Scientist: NrdH-redoxin from the Asgard group presents a site where hydrophobic side chains lie among acidic groups and exposed backbone. How does an antibody Fv cover the greasy parts while satisfying the polar ones?

The target is: MKVEVYTAPEDPNSDQLKEFLENRGVNYEEKCVVTQPELFDELVGRTGQGSVPACIVEGDIFVGFDSRVKRRLTQALDNNR

The starting antibody is: VH: QVQLVQSGAEVKKPGSSVKVSCKASGGNSNFLMLSWVRQAPGQGLEWMGWIIGGSGRTNYAQKFQGRVIITADESSNTAYMELNSLKSEDTAVYYCAKSELLDDPDQGILDLIAFVIWGQGTMVTVSS VL: DIVLTQTPLSLPVSLGDQASISCRSSQSLVNSNGNNLLHWYLQKPGQSPKLLIYKASNRFSGVPDRFSGSGSGTDFTLKISRVEAEDLGVYFCSQDYSFYNFTFGAGTKLELK

This is the structural model for those sequences.
């Protein structure tokens, strides 16, 4: 299962998303858009938005990390076990 | 506290080119997206294009496509805007402006939006 | 292009008046997360523009609470509860809903009667 996470440093929402994935034992590739600005262009190309955090699970796109996104992301992670 | 400091005023002849610099300094001076915006005397604001930090990918407003070139030098934290084939209607103040990741605490999202930090402006006068 | 129509173009006031400025978009500015990507700036004479309000209603850091933004979708309003001399200048709305084509309204000049 390929999981990619676009983040910004010192962003509580990015931190919460990473913690959520780690607590579920999910391996992910972290892509920090502030320390590597070229990843921001990749993010916009894939999501159509200049927004972080973002998570991509086997091509499925999740922007932000609120309770609704958390539910959708949980379902996607469970479906791709 | 990031600051954007632009190069000085320029006087140009029709048909020539101008290249304006914009140096970011202080705080976290790396930028994700920097735009150029101009304002003719007594007129409104006109977005010309943006450049993405790191990648150097640009996007230009249709009106300026083919005449504007926006570049950046990461090692000096300086962006440049070059406008070619100048006409008298290009007489304007040219601003660089940096967008920021601004939070929405209710949605757990940062959006790269707005023109949060502006340079002081560079007057470019095109006269024969 | 997304067209932003500001009304009025000139707004004469007395100090202490309430002022209201409209920005209407040719299409909805609500993104997939429910945010209105419409922002307000003040440009005082001889100065660069400064951000006042982002995402329709959020006051930027250091902006006095007499400024408020409201609206959603296509219709947006900036209000000043009690105009002060330092509030005079030109107000612009902008949108970055279209990531590849940012636009501004034509501006509203707030000036003394």
């Amino acid at each position: 299962m390929k999981v990619e996470v676009y983040t910004a440093p010192e962003d509580p929402n990015s931190d919460q998303l990473k913690e959520f994935l780690e607590n579920r034992g999910v391996n992910y590739e972290e892509k920090c858009v502030v320390t590597q600005p070229e990843l921001f262009d990749e993010l916009v190309g894939r999501t159509g938005q200049g927004s972080v955090p973002a998570c991509i699970v086997e091509g499925d796109i999740f922007v932000g990390f609120d309770s609704r996104v958390k539910r959708r992301l949980t379902q996607a992670l469970d479906n791709n076990r | 506290q990031v600051q954007l400091v632009q190069s000085g005023a320029e006087v140009k002849k029709p048909g020539s080119s101008v290249k304006v610099s914009c140096k970011a300094s202080g705080g976290n001076s790396n930028f994700l997206m920097l735009s150029w915006v101009r304002q003719a005397p007594g007129q409104g604001l006109e977005w010309m294009g943006w450049i993405i930090g790191g990648s150097g990918r640009t996007n230009y407003a249709q009106k300026f496509q083919g005449r504007v070139i926006i570049t950046a030098d990461e090692s000096s934290n300086t962006a440049y805007m070059e406008l070619n084939s100048l006409k008298s209607e290009d007489t304007a103040v040219y601003y660089c402006a940096k967008s920021e990741l601004l939070d929405d605490p209710d949605q757990g999202i940062l959006d790269l939006i707005a023109f949060v930090i502006w340079g002081q402006g560079t007057m470019v006068t095109v006269s024969s | 292009d997304i067209v932003l129509t500001q009304t009025p173009l000139s707004l004469p006031v007395s100090l202490g008046d309430q002022a209201s400025i409209s920005c209407r978009s040719s299409q909805s500015l609500v993104n997939s997360n429910g945010n209105n990507l419409l922002h307000w700036y003040l440009q005082k004479p001889g100065q660069s523009p400064k951000l006042l309000i982002y995402k329709a209603s959020n006051r930027f850091s250091g902006v006095p609470d007499r400024f408020s933004g409201s609206g959603s979708g296509t219709d947006f309003t900036l209000k000043i509860s009690r105009v002060e001399a330092e509030d005079l200048g030109v107000y612009f709305c902008s949108q970055d809903y279209s990531f590849y084509n940012f636009t501004f309204g034509a501006g509203t000049k707030l000036e003394l009667k």

Colleague: In the starting model, heavy CDR-H3 hydrogen-bonds to the backbone of the target's loops, heavy CDR-H2 meets a helix, and the light chain reaches both regions. Every structure here, and every gain, loss or tie, is a computational estimate rather than a measurement. Numbering is sequential along each chain; antibody residues are marked heavy or light, and the rest are the target's.

Scientist: The first candidate combines heavy L32->I, S55->L, R57->F and L101->E. Heavy L32 rests on P37 and F40, heavy S55 on E38 and heavy L101 on V52, while heavy R57 forms a salt bridge with D41. Does the set improve predicted binding?

Colleague: No, it makes it far worse, and no reliable pose emerges. Losing the salt bridge and putting a charge beside V52 are plausible causes, but neither is isolated. The start remains our reference, the best design so far, on which each candidate is built.

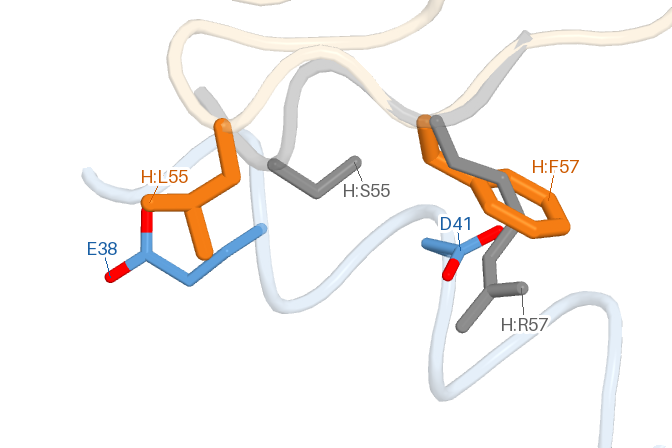
Heavy R57->F and S55->L are laid onto the earlier pose near target E38 and D41, with old side chains gray, new ones orange and target residues blue. These views use one predicted model apiece and draw its polar contacts as dashes; some don't hold up in repeat predictions, and the text doesn't count them.

Scientist: Heavy G54, in CDR-H2, grazes P37 and E38. Is modelled binding better after heavy G54->E, or not?

Colleague: Not. It's worse, and the placement is uncertain. The new carboxylate may be repelled by E38, or the loop may need glycine's flexibility.

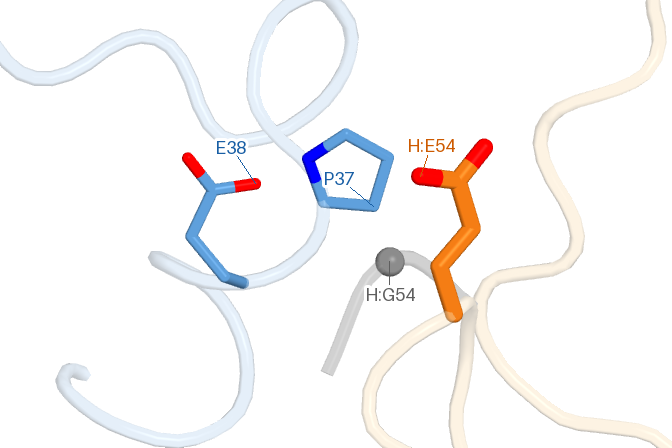
Heavy G54->E is shown near target P37 and E38.

Scientist: Heavy S55 lies against E38. Could you check whether heavy S55->T gives the target a stronger predicted partner than the reference?

Colleague: No, an equivalent one. Threonine still touches E38 and adds packing and a hydrogen bond with D41. Those contacts may only repay the cost of displacing water.

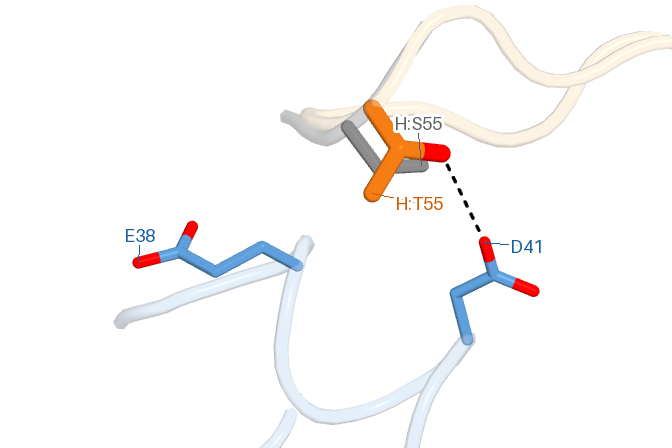
Heavy S55->T is shown with target E38 and D41.

Scientist: Light Y100, in CDR-L3, just brushes V44. Does light Y100->H improve binding?

Colleague: No, the prediction is roughly neutral. Histidine makes no lasting contact, suggesting that tyrosine's marginal touch contributes little.

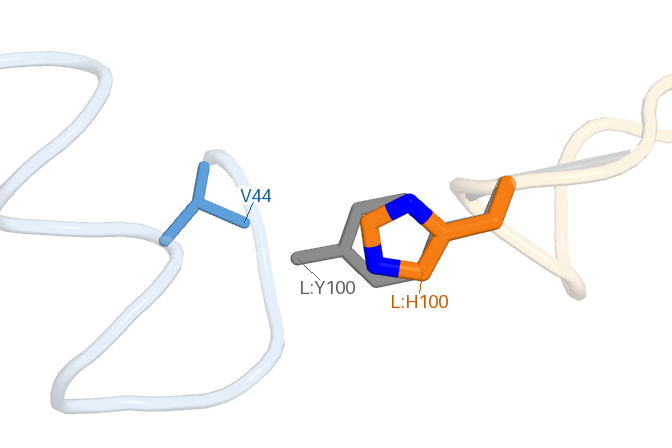
Light Y100->H is shown near target V44.

Scientist: Heavy D111, in CDR-H3, hydrogen-bonds to S51. Is binding better after heavy D111->T, or not?

Colleague: Better, yes, in the model, and this becomes the reference. Threonine only skims G50 and S51, and heavy L101 loses its packing on V52, so contacts don't explain the gain. Removing a negative charge near an acidic target may help.

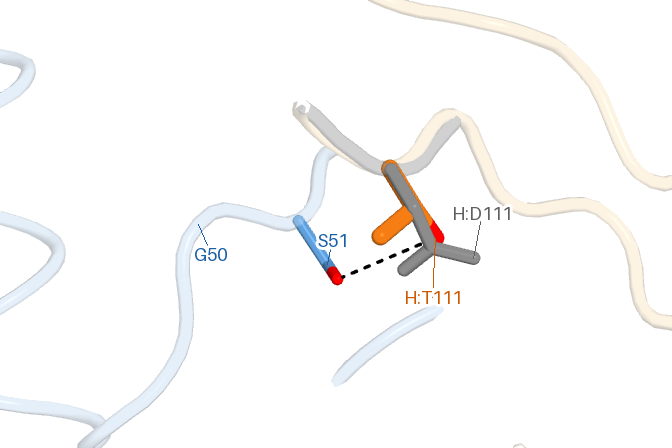
Heavy D111->T is shown with target G50 and S51.

Scientist: Next come heavy G108->F, L110->M and L112->K, with light S32->Y. Those heavy positions bond backbone to backbone with F65, V52 and G50, respectively. Heavy L110 also lies against D11 and V52, heavy L112 against F40 and G50, and light S32 hydrogen-bonds to Q49. Does the target get a stronger partner?

Colleague: No, a far weaker one is predicted, with no dependable pose. Lysine beside F40 or added bulk in the loop could disturb the backbone pairing, though the effects can't be separated.

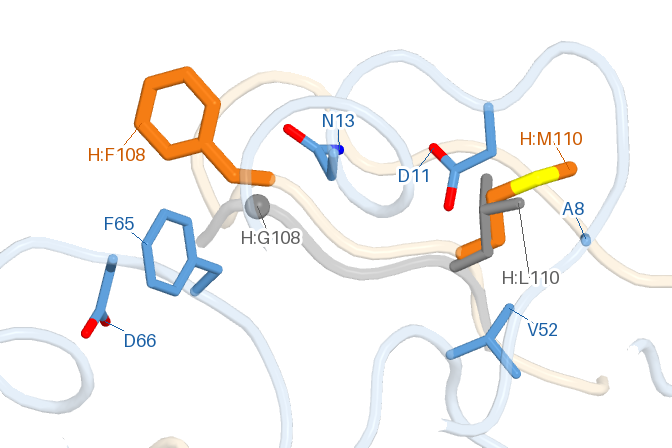
Heavy L110->M and G108->F are shown with target D11, V52 and F65.

Scientist: Consider heavy L101->I and G108->I with light N33->T and F99->M. Heavy L101 loosely borders the patch around V33 and V52, and heavy G108 pairs with F65. Light N33 hydrogen-bonds to Q49 and the V63 backbone, while light F99 leans on V44. Do these changes improve binding?

Colleague: No, computed binding is far worse, and the pose is unresolved. Branching close to the backbone may crowd these loops, but no single change can be blamed.

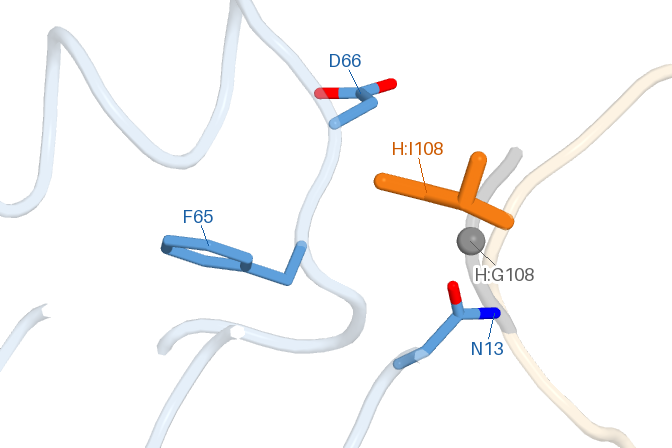
Heavy G108->I is shown near target N13, F65 and D66.

Scientist: Heavy N28 grazes V34, light N31 hydrogen-bonds to Q49, and heavy L110 and L112 cover V52 and F40. Is binding better after heavy N28->L, L110->N and L112->R plus light N31->T, or not?

Colleague: Not. It's predicted to be far worse, without a trustworthy pose. Swapping both leucines for polar residues probably sacrifices hydrophobic burial, although the other changes may contribute.

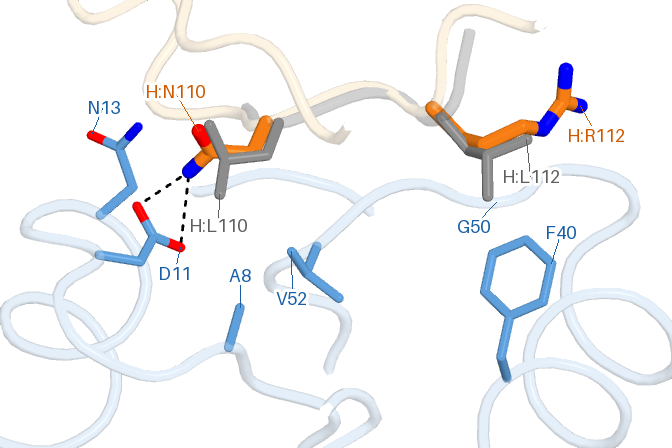
Heavy L110->N and L112->R are shown with target D11, F40, G50 and V52.

Scientist: Heavy I109, in CDR-H3, sits against S51 and G64. Could you check whether heavy I109->M makes a stronger partner?

Colleague: Yes, a far stronger one by prediction, and it is carried forward. Methionine keeps the packing against G64 but not S51, so contacts alone don't account for the gain. A flexible, unbranched side chain may let the loop settle more comfortably.

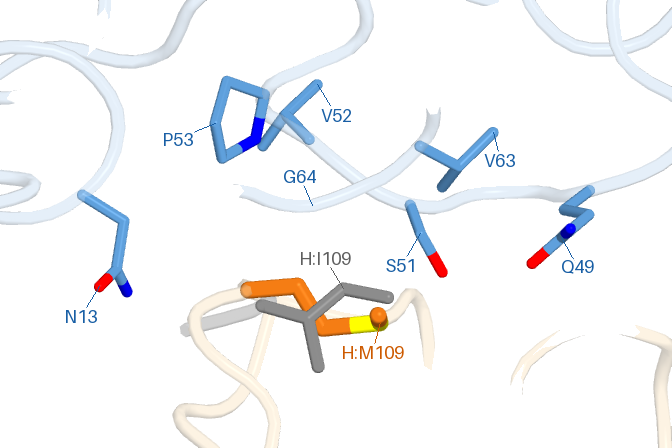
Heavy I109->M is shown with target S51, V63 and G64.

Scientist: Heavy L101 only skims A8, V33, V34, F40, G50 and V52. Does heavy L101->F improve binding?

Colleague: No, it's roughly neutral in the model. The ring does press against V33, V34 and V52, but the cost of accommodating it may offset the closer packing.

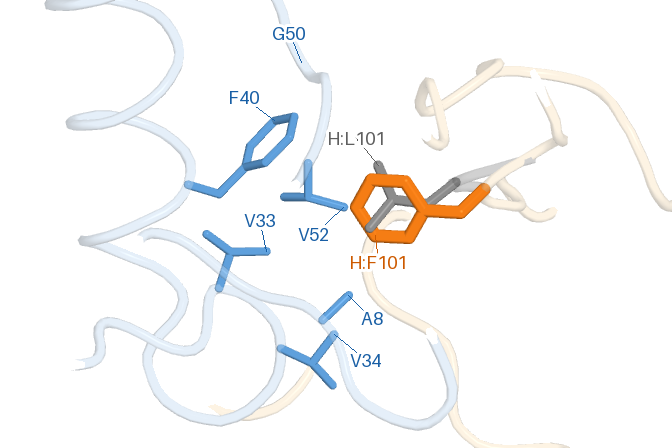
Heavy L101->F is shown with target V33, V34 and V52.

Scientist: Heavy A114 has no persistent contact with the target. Is expected binding better after heavy A114->S, or not?

Colleague: Not better; essentially unchanged. Serine doesn't engage the target either, so its hydroxyl probably has little to offer the interface.

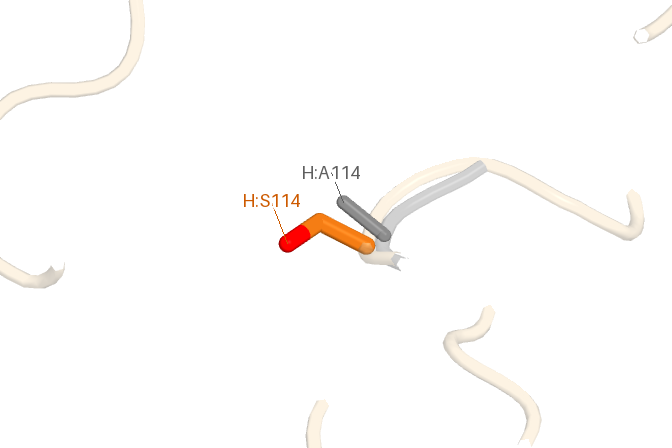
Heavy A114->S is shown with no target residue close enough to draw.

Scientist: In the current reference, heavy T111 hydrogen-bonds to S51. Does heavy T111->I give the target a stronger partner?

Colleague: No, a weaker one is predicted. Isoleucine merely brushes G50 and S51. Elsewhere, heavy N30 gains a hydrogen bond to the V34 backbone, while heavy S55 loses one it makes to D41 in the reference. Since threonine beats both aspartate and isoleucine, this position seems to prefer a small, polar, uncharged group.

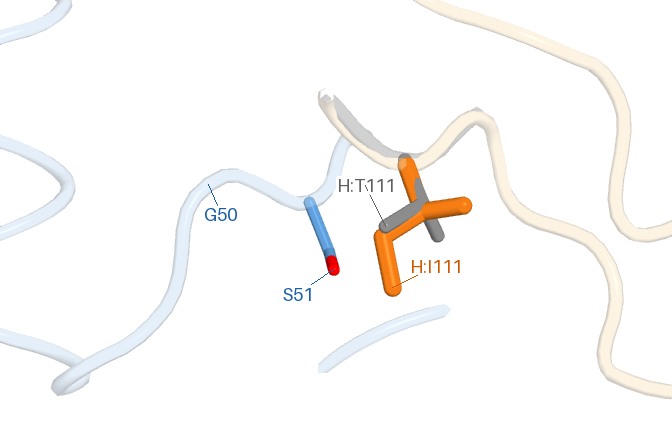
Heavy T111->I is shown with target G50 and S51.

Scientist: Light S32, in CDR-L1, hydrogen-bonds to Q49. Does light S32->Q improve binding?

Colleague: No, the computed effect is roughly neutral. Glutamine loses the bond and hardly reaches Q49. Light N31 and N33 also bond to that residue, which may cushion the loss.

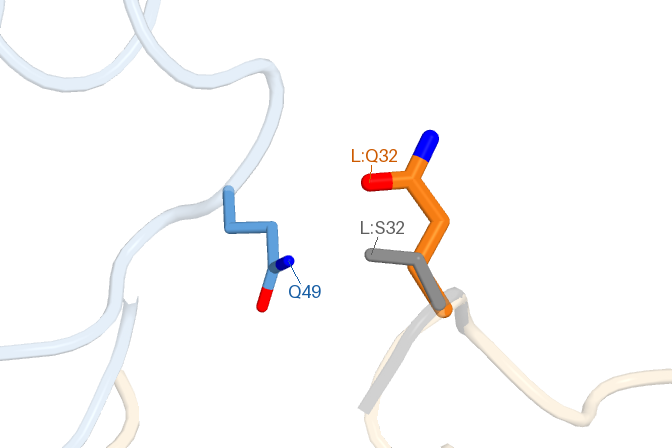
Light S32->Q is shown with target Q49.

Scientist: Now take heavy I52->F, L101->F and A114->S with light Y100->K. Heavy I52 rests on D41, heavy L101 skims the hydrophobic patch, and the other two have no stable contact. Is binding better afterward, or not?

Colleague: Better, yes, as modelled, and all four enter the reference. Heavy F52 spreads across F40, D41 and V44, and heavy F101 meets V33, F40 and V52. Heavy S114 and light K100 stay unengaged. Light F99 gains packing with F40 and G50, and heavy N30 bonds to the V34 backbone.

Aromatic rings gathering around F40 may explain the gain. Heavy L101->F and A114->S are each neutral alone, which makes heavy I52->F a plausible contributor, but no candidate isolates it.

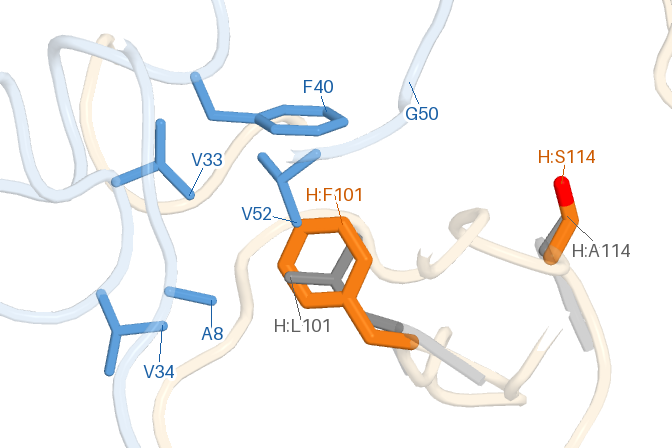
Heavy L101->F and A114->S are shown with target V33, F40 and V52.

Scientist: Heavy G108 pairs its backbone with that of F65. Could you check whether heavy G108->R makes a stronger partner than this reference?

Colleague: No, an equivalent one is expected. Arginine keeps the pairing, lies along F65 and D66, and hydrogen-bonds to Q16. Immobilizing such a long side chain may cost what those contacts earn.

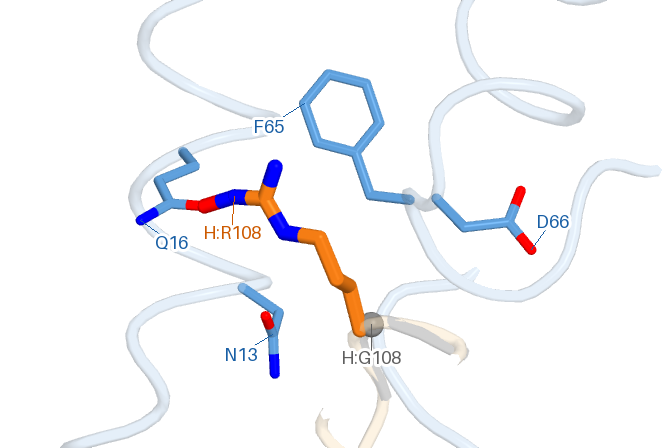
Heavy G108->R is shown with target Q16, F65 and D66.

Scientist: From the same glycine, paired with F65, does heavy G108->I improve binding?

Colleague: No, it makes predicted binding worse, although the backbone bond survives and isoleucine contacts N13, F65 and D66. Arginine is tolerated, so size alone is an unlikely cause. Branching at the beta carbon may strain the loop.

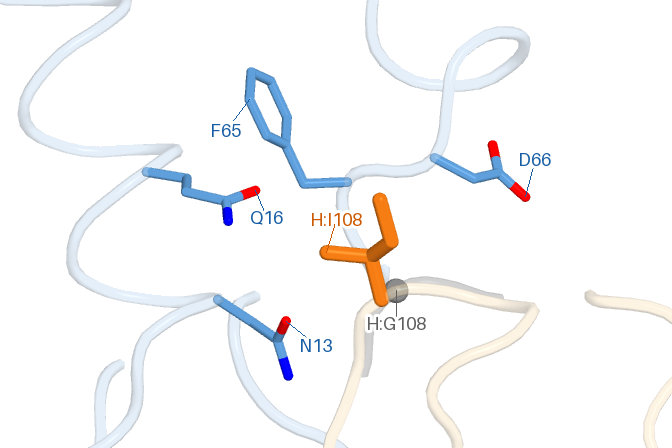
Heavy G108->I is shown with target N13, F65 and D66.

Scientist: What about heavy R57->H, G108->T and M109->L with light F99->M? Heavy R57 forms the D41 salt bridge, heavy G108 pairs with F65, and heavy M109 now covers V63 and G64. Light F99 touches F40, V44, Q49 and G50. Is binding better, or not?

Colleague: Not. It's computed to be far worse, and the pose shifts. Heavy H57 touches and hydrogen-bonds to D41 without the salt bridge. Heavy T108 loses the F65 pairing, making a backbone hydrogen bond to N13 and touching D66. Heavy L109 retains only G64, and light M99 only V44. The bonds from heavy N30 to V34 and heavy T111 to S51 also vanish. Several supports seem to fail together, so blame can't be assigned.

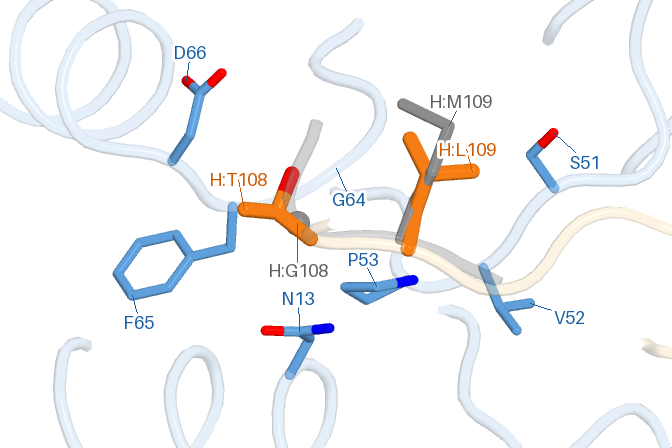
Heavy M109->L and G108->T are shown with target N13, G64, F65 and D66.

Scientist: Which design comes out best overall?

Colleague: The one carrying heavy I52->F, L101->F, I109->M, D111->T and A114->S, with light Y100->K. Its predicted binding is far better than the start's, and its interface is modelled with confidence.

Its sequence is: VH: QVQLVQSGAEVKKPGSSVKVSCKASGGNSNFLMLSWVRQAPGQGLEWMGWIFGGSGRTNYAQKFQGRVIITADESSNTAYMELNSLKSEDTAVYYCAKSEFLDDPDQGMLTLISFVIWGQGTMVTVSS VL: DIVLTQTPLSLPVSLGDQASISCRSSQSLVNSNGNNLLHWYLQKPGQSPKLLIYKASNRFSGVPDRFSGSGSGTDFTLKISRVEAEDLGVYFCSQDYSFKNFTFGAGTKLELK

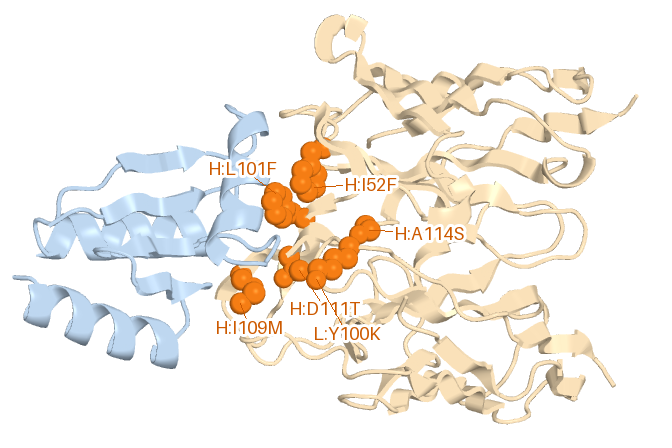
The final complex is shown with the target pale blue, the antibody pale orange and side chains that differ from the start as orange spheres.

Scientist: So what does this target want from a binder?

Colleague: The predictions favor a CDR-H3 whose backbone pairs with F65, V52 and G50, through heavy G108, L110 and L112. The clearest side-chain preferences are flexible methionine at heavy 109 and small, neutral, polar threonine at heavy 111. Heavy 108 suits glycine and tolerates arginine.

With support only from combined changes, they also favor leucines at heavy 110 and 112, aromatic rings around F40 from heavy 52, heavy 101 and light 99, heavy R57 opposite D41, and light N31 and N33 beside Q49.

They argue against acids at heavy 54 and 111, isoleucine at heavy 108 and 111, and probably charges against the hydrophobic patch. Extra contacts alone often bring no predicted gain; a side chain apparently also has to suit the shape of its loop.